The binder covers a set of β-strands, their adjoining loops and the edge of a helix on a GAF domain-containing protein from Burkholderia. This surface mixes aromatic side chains with acidic and basic ones.

Target sequence: MRAGRFTDTHTAAYVAAHPHRDEVEILRAMVERTIVACAVASFLGAGHVVRLHDGQRWATPLTSRLDVIMAPLMATGEETLYVRSRDGEGCVGAIRFIYGDRGWNVLGEYDDELTPLLAGALALAASLRQLMSAYFS

Starting antibody Fv: VH: QVQLVQSGAEVKKPGASVKVSCKASGYNFTKSTMNWVRQAPGQGLEWMGEIYVQFGNIYYDEKFQGRVTMTRDTSISTAYMELSRLRSDDTAVYYCARPTEENLSSLDYWGQGTTVTVSS VL: DIQMTQSPSFLSASVGDRVTITCRASQSVSNYLAWYQQKPEKAPKRLIYKASTLQSGVPSRFSGSGSGTEFTLTISSLQPEDFATYYCQQGSDGIFTFGQGTKLEIK

Predicted complex (target, then binder):
Amino acid sequence: MRAGRFTDTHTAAYVAAHPHRDEVEILRAMVERTIVACAVASFLGAGHVVRLHDGQRWATPLTSRLDVIMAPLMATGEETLYVRSRDGEGCVGAIRFIYGDRGWNVLGEYDDELTPLLAGALALAASLRQLMSAYFS
Amino acid sequence: QVQLVQSGAEVKKPGASVKVSCKASGYNFTKSTMNWVRQAPGQGLEWMGEIYVQFGNIYYDEKFQGRVTMTRDTSISTAYMELSRLRSDDTAVYYCARPTEENLSSLDYWGQGTTVTVSS
Amino acid sequence: DIQMTQSPSFLSASVGDRVTITCRASQSVSNYLAWYQQKPEKAPKRLIYKASTLQSGVPSRFSGSGSGTEFTLTISSLQPEDFATYYCQQGSDGIFTFGQGTKLEIK
């Protein structure tokens, strides 16, 4: 599996900003970012807007742009993505991200309302779990 | 019907802490935020912060960062605001308030307020 | 941070008058603006949200207008129960910021 299949421009910037990480940590981060990007793209594709919270403050405004979310992603270990209706007023749900664990389990606790929109990202996570298990075995 | 019922008035000395409760009923407590707003005597409204009840994420106003703690107990549908290292200018009425699920940018339902008096 | 400034801070008017209260934001808040009425020793009551949407149960003499940085609350014909303090509030950036308030008194 090529690492580039799971990268965006902000993932490349993340790797460049962390030059002392070993290859396993970089692979895990790339897997985590790829799964998150898939989830966010699904929310945006449904016509929703999103906003990232870093555990202390809003890391982004409400946005319909994937790159706005991916740029600050993984700046902290306490990130939650909030999903709002198109006008930004309706609550759709929220999802917590888990970093620095197995990689494929980055989609943490989330509101049940998000389940239909997460199907693609969960399927991707299952595929990457299989690939990562083979890599580390 | 939505109700927010707050704990009773408190008198505190400078340097102490106060913990105000807000019991919610008439809606799904976990699917909303709870906000805390205070009002000093003769003064305007001042937003202190909010808690997203489901996940416990907090967002404090910068002015209160380091002195305020917002928590909740979902088993009794109750939110809490604790303010530490009290000083006389913390004397105010403290309100809990929440938005509706359709309008998250404003506060539709308010508690009755809790008067906190800080006197030396 | 976004700053909200109301004008006037104090207004004296008679029953039947038309009054206008203005709220200015230091940067655009789009239509994420609400108006509240507060009577002494009572919690605030939301009158208007999304800049111009009237809260259910609020009399039609209240109206809101504006977007971006400048907003107006209008009471078309004052009634005795309208003498109160009025606050604007923005909610565009995940925090809530109130104006300093406008006290409306009977002349």
């Amino acid at each position: 599996m090529r690492a580039g299949r799971f990268t965006d421009t902000h993932t490349a910037a993340y790797v460049a900003a962390h030059p002392h990480r070993d290859e396993v940590e970089i692979l895990r981060a790339m897997v985590e970012r790829t799964i998150v990007a898939c989830a966010v793209a699904s929310f945006l594709g449904a016509g929703h807007v999103v906003r990232l919270h870093d555990g202390q403050r809003w890391a982004t405004p409400l946005t319909s742009r994937l790159d706005v979310i991916m740029a600050p992603l993984m700046a902290t270990g306490e990130e939650t993505l909030y999903v709002r209706s198109r006008d930004g007023e309706g609550c759709v749900g929220a999802i917590r991200f888990i970093y620095g664990d197995r990689g494929w389990n980055v989609l943490g606790e989330y509101d049940d309302e998000l389940t239909p929109l997460l199907a693609g990202a969960l399927a991707l996570a299952a595929s990457l779990r299989q690939l990562m298990s083979a890599y580390f075995s | 019907q939505v109700q927010l019922v707050q704990s009773g008035a408190e008198v505190k000395k400078p340097g102490a802490s106060v913990k105000v409760s807000c019991k919610a009923s008439g809606y799904n407590f976990t699917k909303s935020t709870m906000n805390w707003v205070r009002q000093a005597p003769g003064q305007g409204l001042e937003w202190m912060g909010e808690i997203y009840v489901q996940f416990g994420n907090i967002y404090y106003d910068e002015k209160f960062q380091g002195r305020v703690t917002m928590t909740r107990d979902t088993s009794i549908s109750t939110a809490y605001m604790e303010l530490s290292r009290l000083r006389s200018d913390d004397t105010a009425v403290y309100y809990c308030a929440r938005p509706t699920e359709e309008n998250l940018s404003s506060l539709d339902y308010w508690g009755q307020g809790t008067t906190v008096t800080v006197s030396s | 941070d976004i700053q909200m400034t109301q004008s006037p801070s104090f207004l004296s008017a008679s029953v039947g008058d038309r009054v206008t209260i203005t709220c200015r934001a230091s940067q655009s808040v789009s239509n994420y603006l609400a108006w509240y009425q507060q009577k002494p020793e009572k919690a605030p009551k939301r009158l208007i949200y999304k800049a111009s949407t009237l809260q259910s149960g609020v009399p039609s003499r209240f109206s809101g207008s504006g977007s971006g940085t400048e907003f107006t609350l209008t009471i078309s014909s004052l009634q005795p129960e309208d003498f109160a303090t009025y606050y604007c509030q923005q909610g565009s950036d995940g925090i809530f910021t109130f104006g300093q308030g406008t006290k409306l008194e009977i002349k």

Binder residues are marked VH or VL, and unmarked residues belong to the target. Numbering is sequential along each chain. All structures and changes in binding are computed predictions, unconfirmed by experiment. Each candidate is made from, and compared with, the best design so far, called the template.

Problem: VH Ile58 only grazes His53. Identify the impact of VH I58H on binding strength.

Solution: Predicted binding strength decreases, and the template is kept. The candidate cannot be placed reliably on the target, and so faint an original contact does not explain the loss.

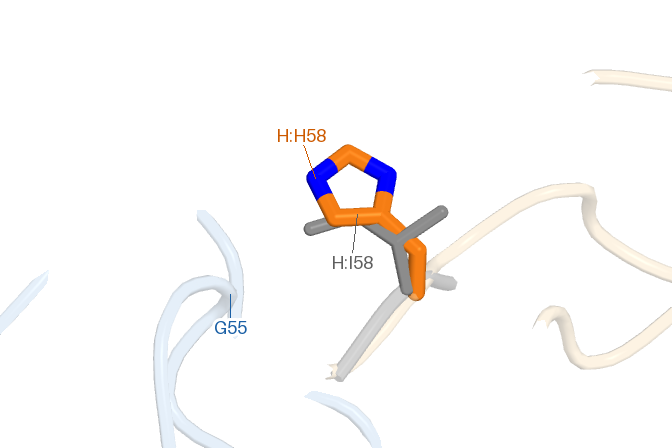
VH I58H is overlaid on the template pose near Gly55, with the old side chain gray, the new one orange and the target blue. Here and below, any dashes link polar atoms that lie close in one sampled model; the discussion ignores those that don't recur across predictions.

Problem: VH Asn57 hydrogen-bonds to Thr80 and Tyr82. How does VH N57L affect the favourability of binding?

Solution: It is predicted to go down, so the mutation is dropped. No dependable pose emerges. Leucine is similar in size but has no polar group, so it probably forfeits both hydrogen bonds.

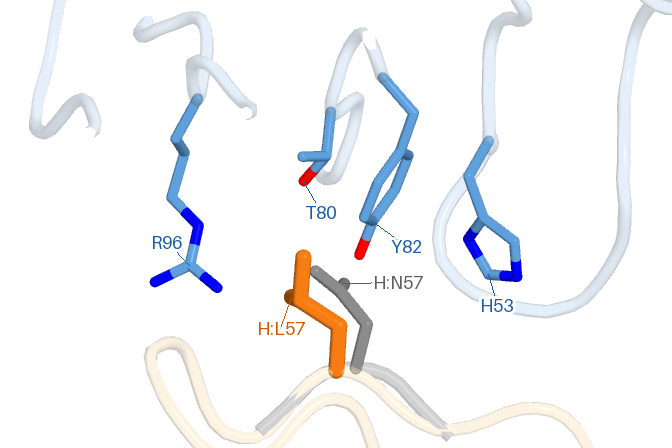
VH N57L is overlaid on the template pose among His53, Thr80, Tyr82 and Arg96.

Problem: In CDR-H3, VH Glu101 pairs backbone to backbone with Cys91, while VH Asn103 and VH Ser105 hydrogen-bond to Glu89. Does VH E101L/N103K/S105K cost us any binding?

Solution: Yes, predicted binding falls, and the template stands. The pose is uncertain. Lysines complement Glu89 in charge but may be too long to replace its close polar partners, though no single mutation can be blamed.

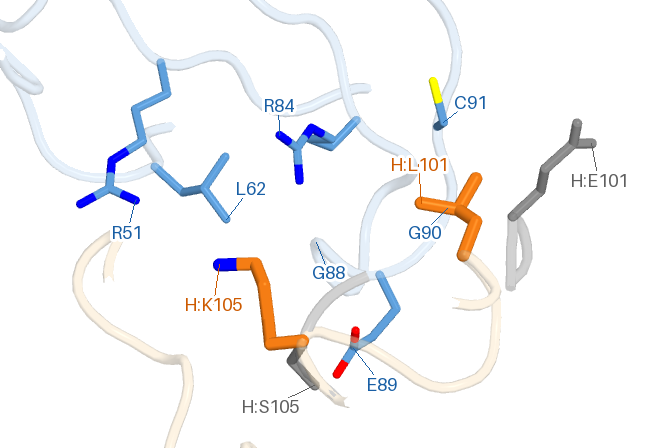
VH E101L/S105K is overlaid on the template pose near Arg84, Glu89 and Cys91.

Problem: Suppose we introduce VL D93L, where the aspartate makes a backbone hydrogen bond to Arg51. What happens to binding?

Solution: Computed binding decreases, and the aspartate stays. The candidate has no trustworthy pose. Leucine could still offer the backbone bond, so the loss may reflect a nonpolar side chain in charged surroundings.

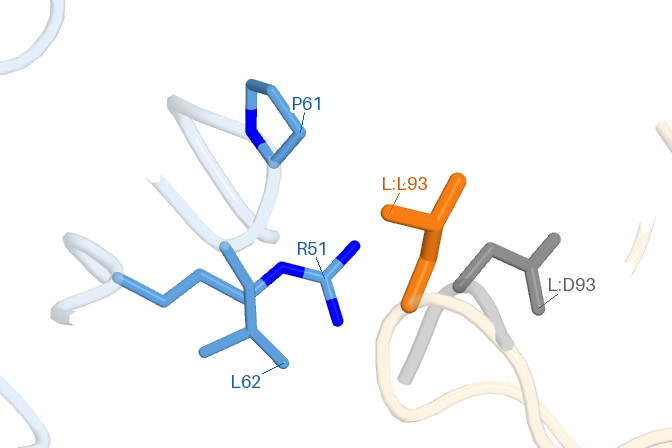
VL D93L is overlaid on the template pose near Arg51, Pro61 and Leu62.

Problem: VH Ser105 hydrogen-bonds to Glu89 through both backbone and side chain. Does VH S105T strengthen binding?

Solution: No, binding is predicted to weaken, and serine is retained. Threonine keeps the hydroxyl, but its extra methyl may disturb the fit in this template. Without a reliable pose, that is tentative.

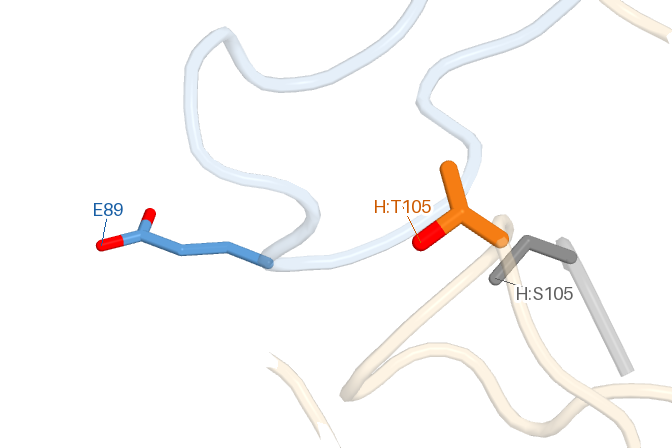
VH S105T is shown beside Glu89.

Problem: VH Ile58 brushes His53, VH Tyr59 rests against Trp58, and the VL Asp93 backbone bonds to Arg51. Identify the impact of VH I58H/Y59H with VL D93W.

Solution: Modelled binding strength decreases, leaving the template unchanged. The pose is unresolved. VH I58H is already unfavourable alone, and a smaller ring against Trp58 or added bulk near Arg51 may also hurt.

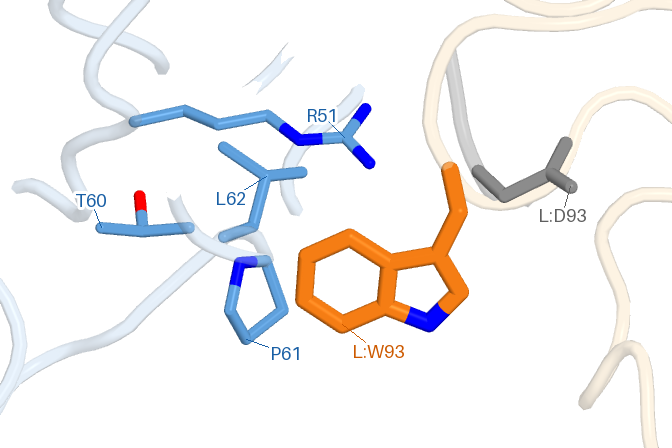
VL D93W is overlaid on the template pose near Arg51, Thr60, Pro61 and Leu62.

Problem: VH Glu101 pairs with the Cys91 backbone, VH Glu102 skims Glu89 and Gly90, and VL Gly94 skims Arg51 and Trp58. How does VH E101L/E102Y with VL G94F affect the favourability of binding?

Solution: It goes down in the prediction, and the candidate is set aside. No clear pose is found. The new rings may crowd the interface, but their effects cannot be separated from the loss of two negative charges.

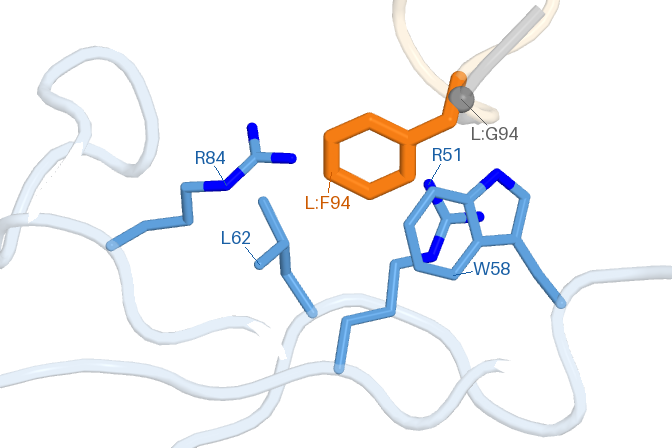
VL G94F is overlaid on the template pose among Arg51, Trp58, Leu62 and Arg84.

Problem: VH N57D alters the asparagine that hydrogen-bonds to Thr80 and Tyr82. Does it cost us any binding?

Solution: No, it brings a large predicted gain and becomes the template. VH Asp57 keeps both hydrogen bonds, lies against His53 and Tyr82, and forms a salt bridge with Arg96. Unlike leucine, aspartate preserves the polar contacts while adding a complementary charge, which likely explains the gain.

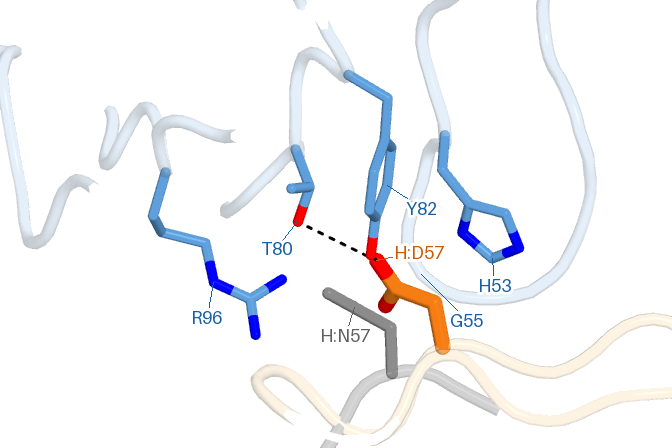
VH N57D is shown with His53, Thr80, Tyr82 and Arg96.

Problem: VH Gln54 hydrogen-bonds to Asp111, VH Glu102 skims Glu89 and Gly90, and VL Gly94 just reaches Arg51. What happens if we introduce VH Q54R/E102K with VL G94N?

Solution: Predicted binding increases, and all three mutations enter the template. VH Arg54 forms salt bridges with Glu109 and Asp111, VL Asn94 hydrogen-bonds to Arg51 and Arg84, and VH Lys102 remains peripheral. Arginine plausibly suits the acidic patch, but the credit cannot be divided.

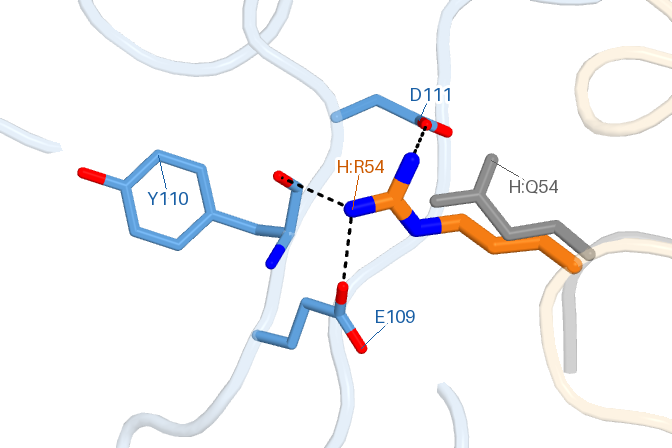
VH Q54R is shown with Glu109, Tyr110 and Asp111.

Problem: The VH Ile58 backbone now bonds to His53, and that of VL Asp93 to Arg51. VL Tyr32 bonds to the Asp87 backbone and leans on Glu89. Does VH I58V with VL Y32I/D93T strengthen binding?

Solution: No, computed binding stays about the same, and the template is kept. VH Val58 retains the backbone bond, VL Ile32 only grazes Glu89, and VL Thr93 has no lasting contact. A VH Leu104 bond to Glu89 and the VL Asn94 bond to Arg84 also disappear. The contacts do not explain why these losses are tolerated.

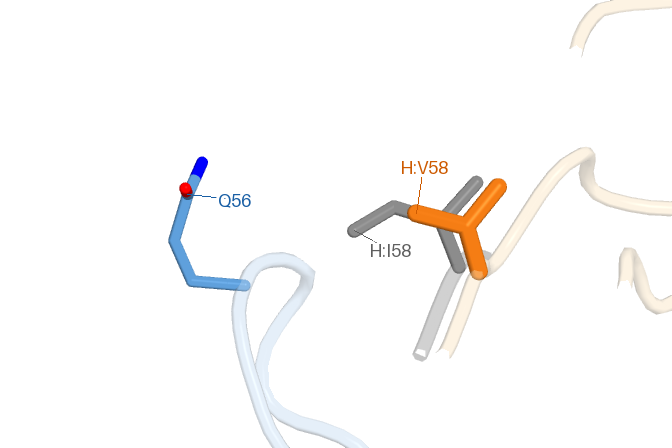
VH I58V is shown near Gln56.

Problem: VH Ser105 bonds to Glu89, VL Tyr32 contacts Asp87 and Glu89, and VL Asn94 bonds to Arg51 and Arg84. Identify the impact of VH S105T with VL Y32R/N94G.

Solution: Predicted binding strength is essentially unaffected, so nothing is carried forward. VL Arg32 keeps the bond to the Asp87 backbone and adds a salt bridge to Glu89. VH Thr105 still bonds to Glu89, but it and VH Leu104 each lose a backbone bond there, and VL Gly94 gives up both arginine bonds. Gains and losses may cancel.

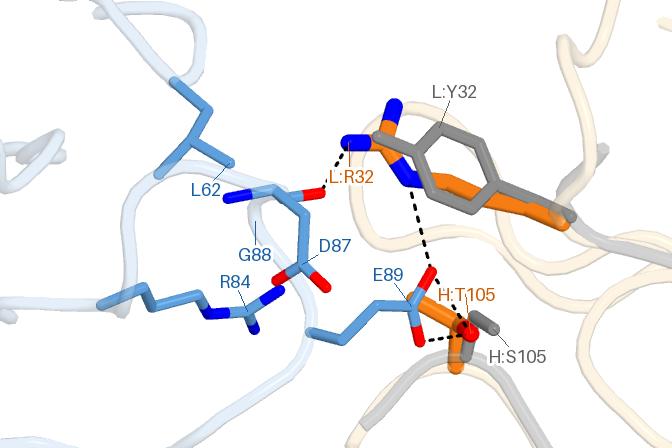
VL Y32R and VH S105T are shown with Arg84, Asp87 and Glu89.

Problem: VH Thr33, in CDR-H1, makes no persistent contact with the target. How does VH T33I affect the favourability of binding?

Solution: It is predicted to go up, and this candidate becomes the template. VH Ile33 has no stable contact either, but VH Lys31 now settles against Cys91, while VH Phe55 loses a backbone bond to Arg96. The benefit is presumably indirect, perhaps through loop packing.

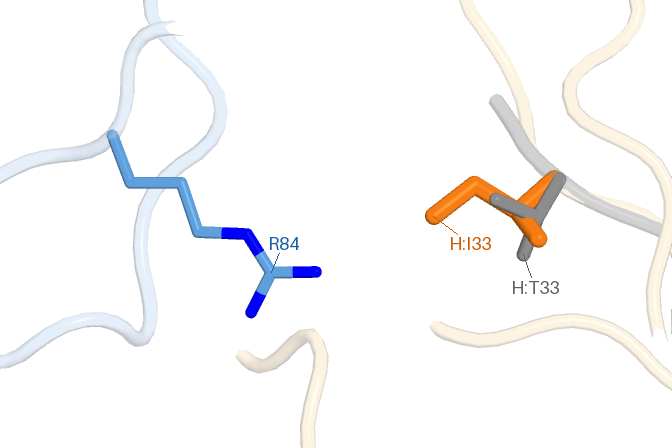
VH T33I is shown near Arg84.

Problem: VH Lys31 touches Cys91 and pairs with Glu113. VH Asp57 bonds to His53, Thr80 and Tyr82 and pairs with Arg96, while VH Ser105 holds Glu89. Does VH K31I/D57H/S105N cost us any binding?

Solution: Yes, the predicted loss is large, and the template stands. No credible pose remains. Removing two salt bridges is a likely cause, although none of these mutations is tested alone.

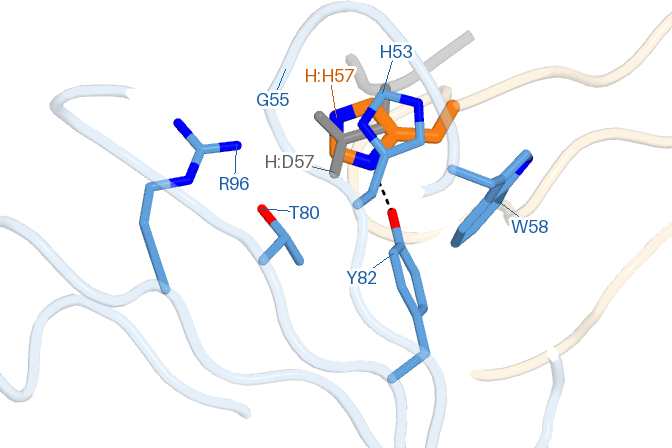
VH D57H is shown with His53, Thr80, Tyr82 and Arg96.

Problem: VH Tyr52 lies against Trp58 and Tyr82 and bonds to Arg84. The VH Ile58 backbone bonds to His53, and VL Asn94 bonds to Arg51 and Arg84. What happens if we introduce VH Y52F/I58D with VL N94D?

Solution: Modelled binding decreases, and the mutations are dropped. VH Phe52 keeps the aromatic packing, VH Asp58 merely brushes His53, and VL Asp94 forms a salt bridge with Arg51 and touches Trp58. The lost hydrogen bonds to Arg84 and His53 may outweigh the new charge pair.

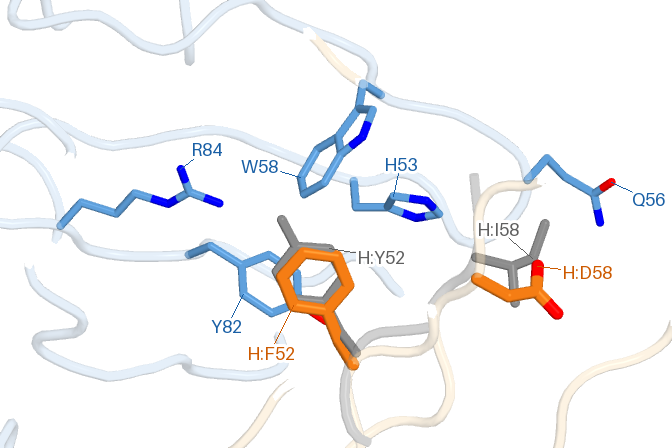
VH Y52F/I58D is shown with His53, Trp58, Tyr82 and Arg84.

Problem: VH Phe55 nestles among Thr80, Ala94, Ile95, Arg96 and Glu109. The VH Ile58 backbone bonds to His53, and VL Tyr32 contacts Asp87 and Glu89. Does VH F55Y/I58P with VL Y32V strengthen binding?

Solution: No, predicted binding gets much weaker, and the template is kept. VH Tyr55 bonds to Glu109 but leaves Ala94 and Ile95, the VH Pro58 backbone bonds to Trp58 instead of His53, and VL Val32 loses steady contact. VH Asp57 now touches Trp58 and loses its bonds to His53 and Thr80, while VH Lys31 leaves Cys91. The added hydroxyl or the rigid proline may displace CDR-H2.

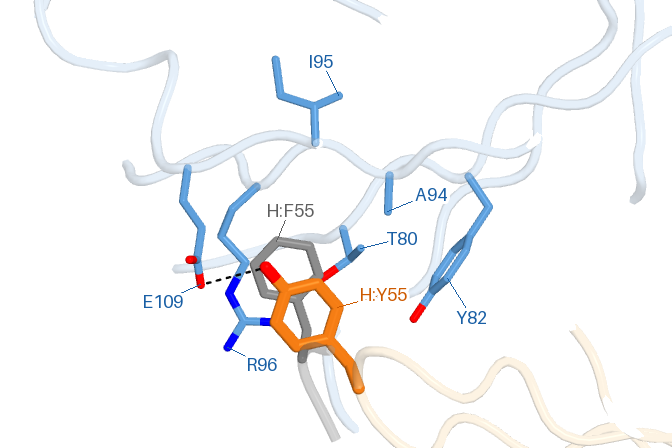
VH F55Y is shown with Thr80, Ala94, Ile95, Arg96 and Glu109.

The best design carries VH T33I/Q54R/N57D/E102K and VL G94N, and is predicted to bind far better than the starting Fv.

Its sequence: VH: QVQLVQSGAEVKKPGASVKVSCKASGYNFTKSIMNWVRQAPGQGLEWMGEIYVRFGDIYYDEKFQGRVTMTRDTSISTAYMELSRLRSDDTAVYYCARPTEKNLSSLDYWGQGTTVTVSS VL: DIQMTQSPSFLSASVGDRVTITCRASQSVSNYLAWYQQKPEKAPKRLIYKASTLQSGVPSRFSGSGSGTEFTLTISSLQPEDFATYYCQQGSDNIFTFGQGTKLEIK

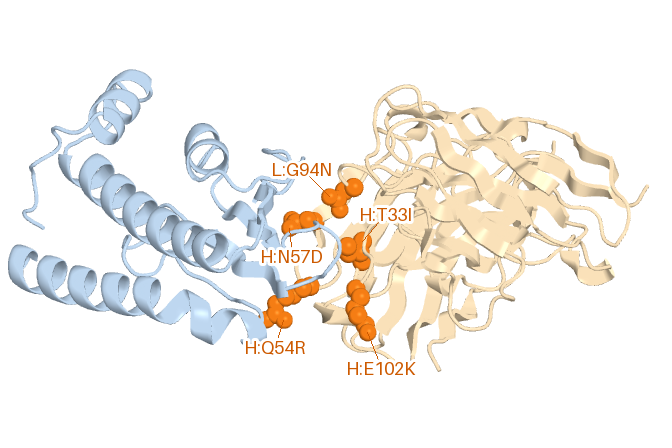
The whole final complex shows the target in pale blue, the binder in pale orange and the mutated side chains as orange spheres.

Against this target, the predictions favour a CDR-H2 that matches the local charges. The clearest case is the short, acidic VH Asp57, between Arg96 and the hydroxyls of Thr80 and Tyr82. Aromatic VH Tyr52, VH Phe55 and VH Tyr59 supply the packing around it. Basic VH Arg54 at Glu109 and Asp111, polar VL Asn94 at Arg51 and Arg84, and VH Lys102 are favoured as a group, while hydrophobic VH Ile33 helps without steady contact. VH Lys31 pairs with Glu113, and CDR-H3 holds the Glu89 to Cys91 loop through its backbone and the small polar VH Asn103 and VH Ser105.

The predictions disfavour leucine at VH 57 or VL 93 and histidine at VH 58. They also argue against combinations that put bulky residues in CDR-H3, strip Arg84 of its hydrogen-bond partners, or disturb the fit of CDR-H2 around VH Phe55 and VH Asp57.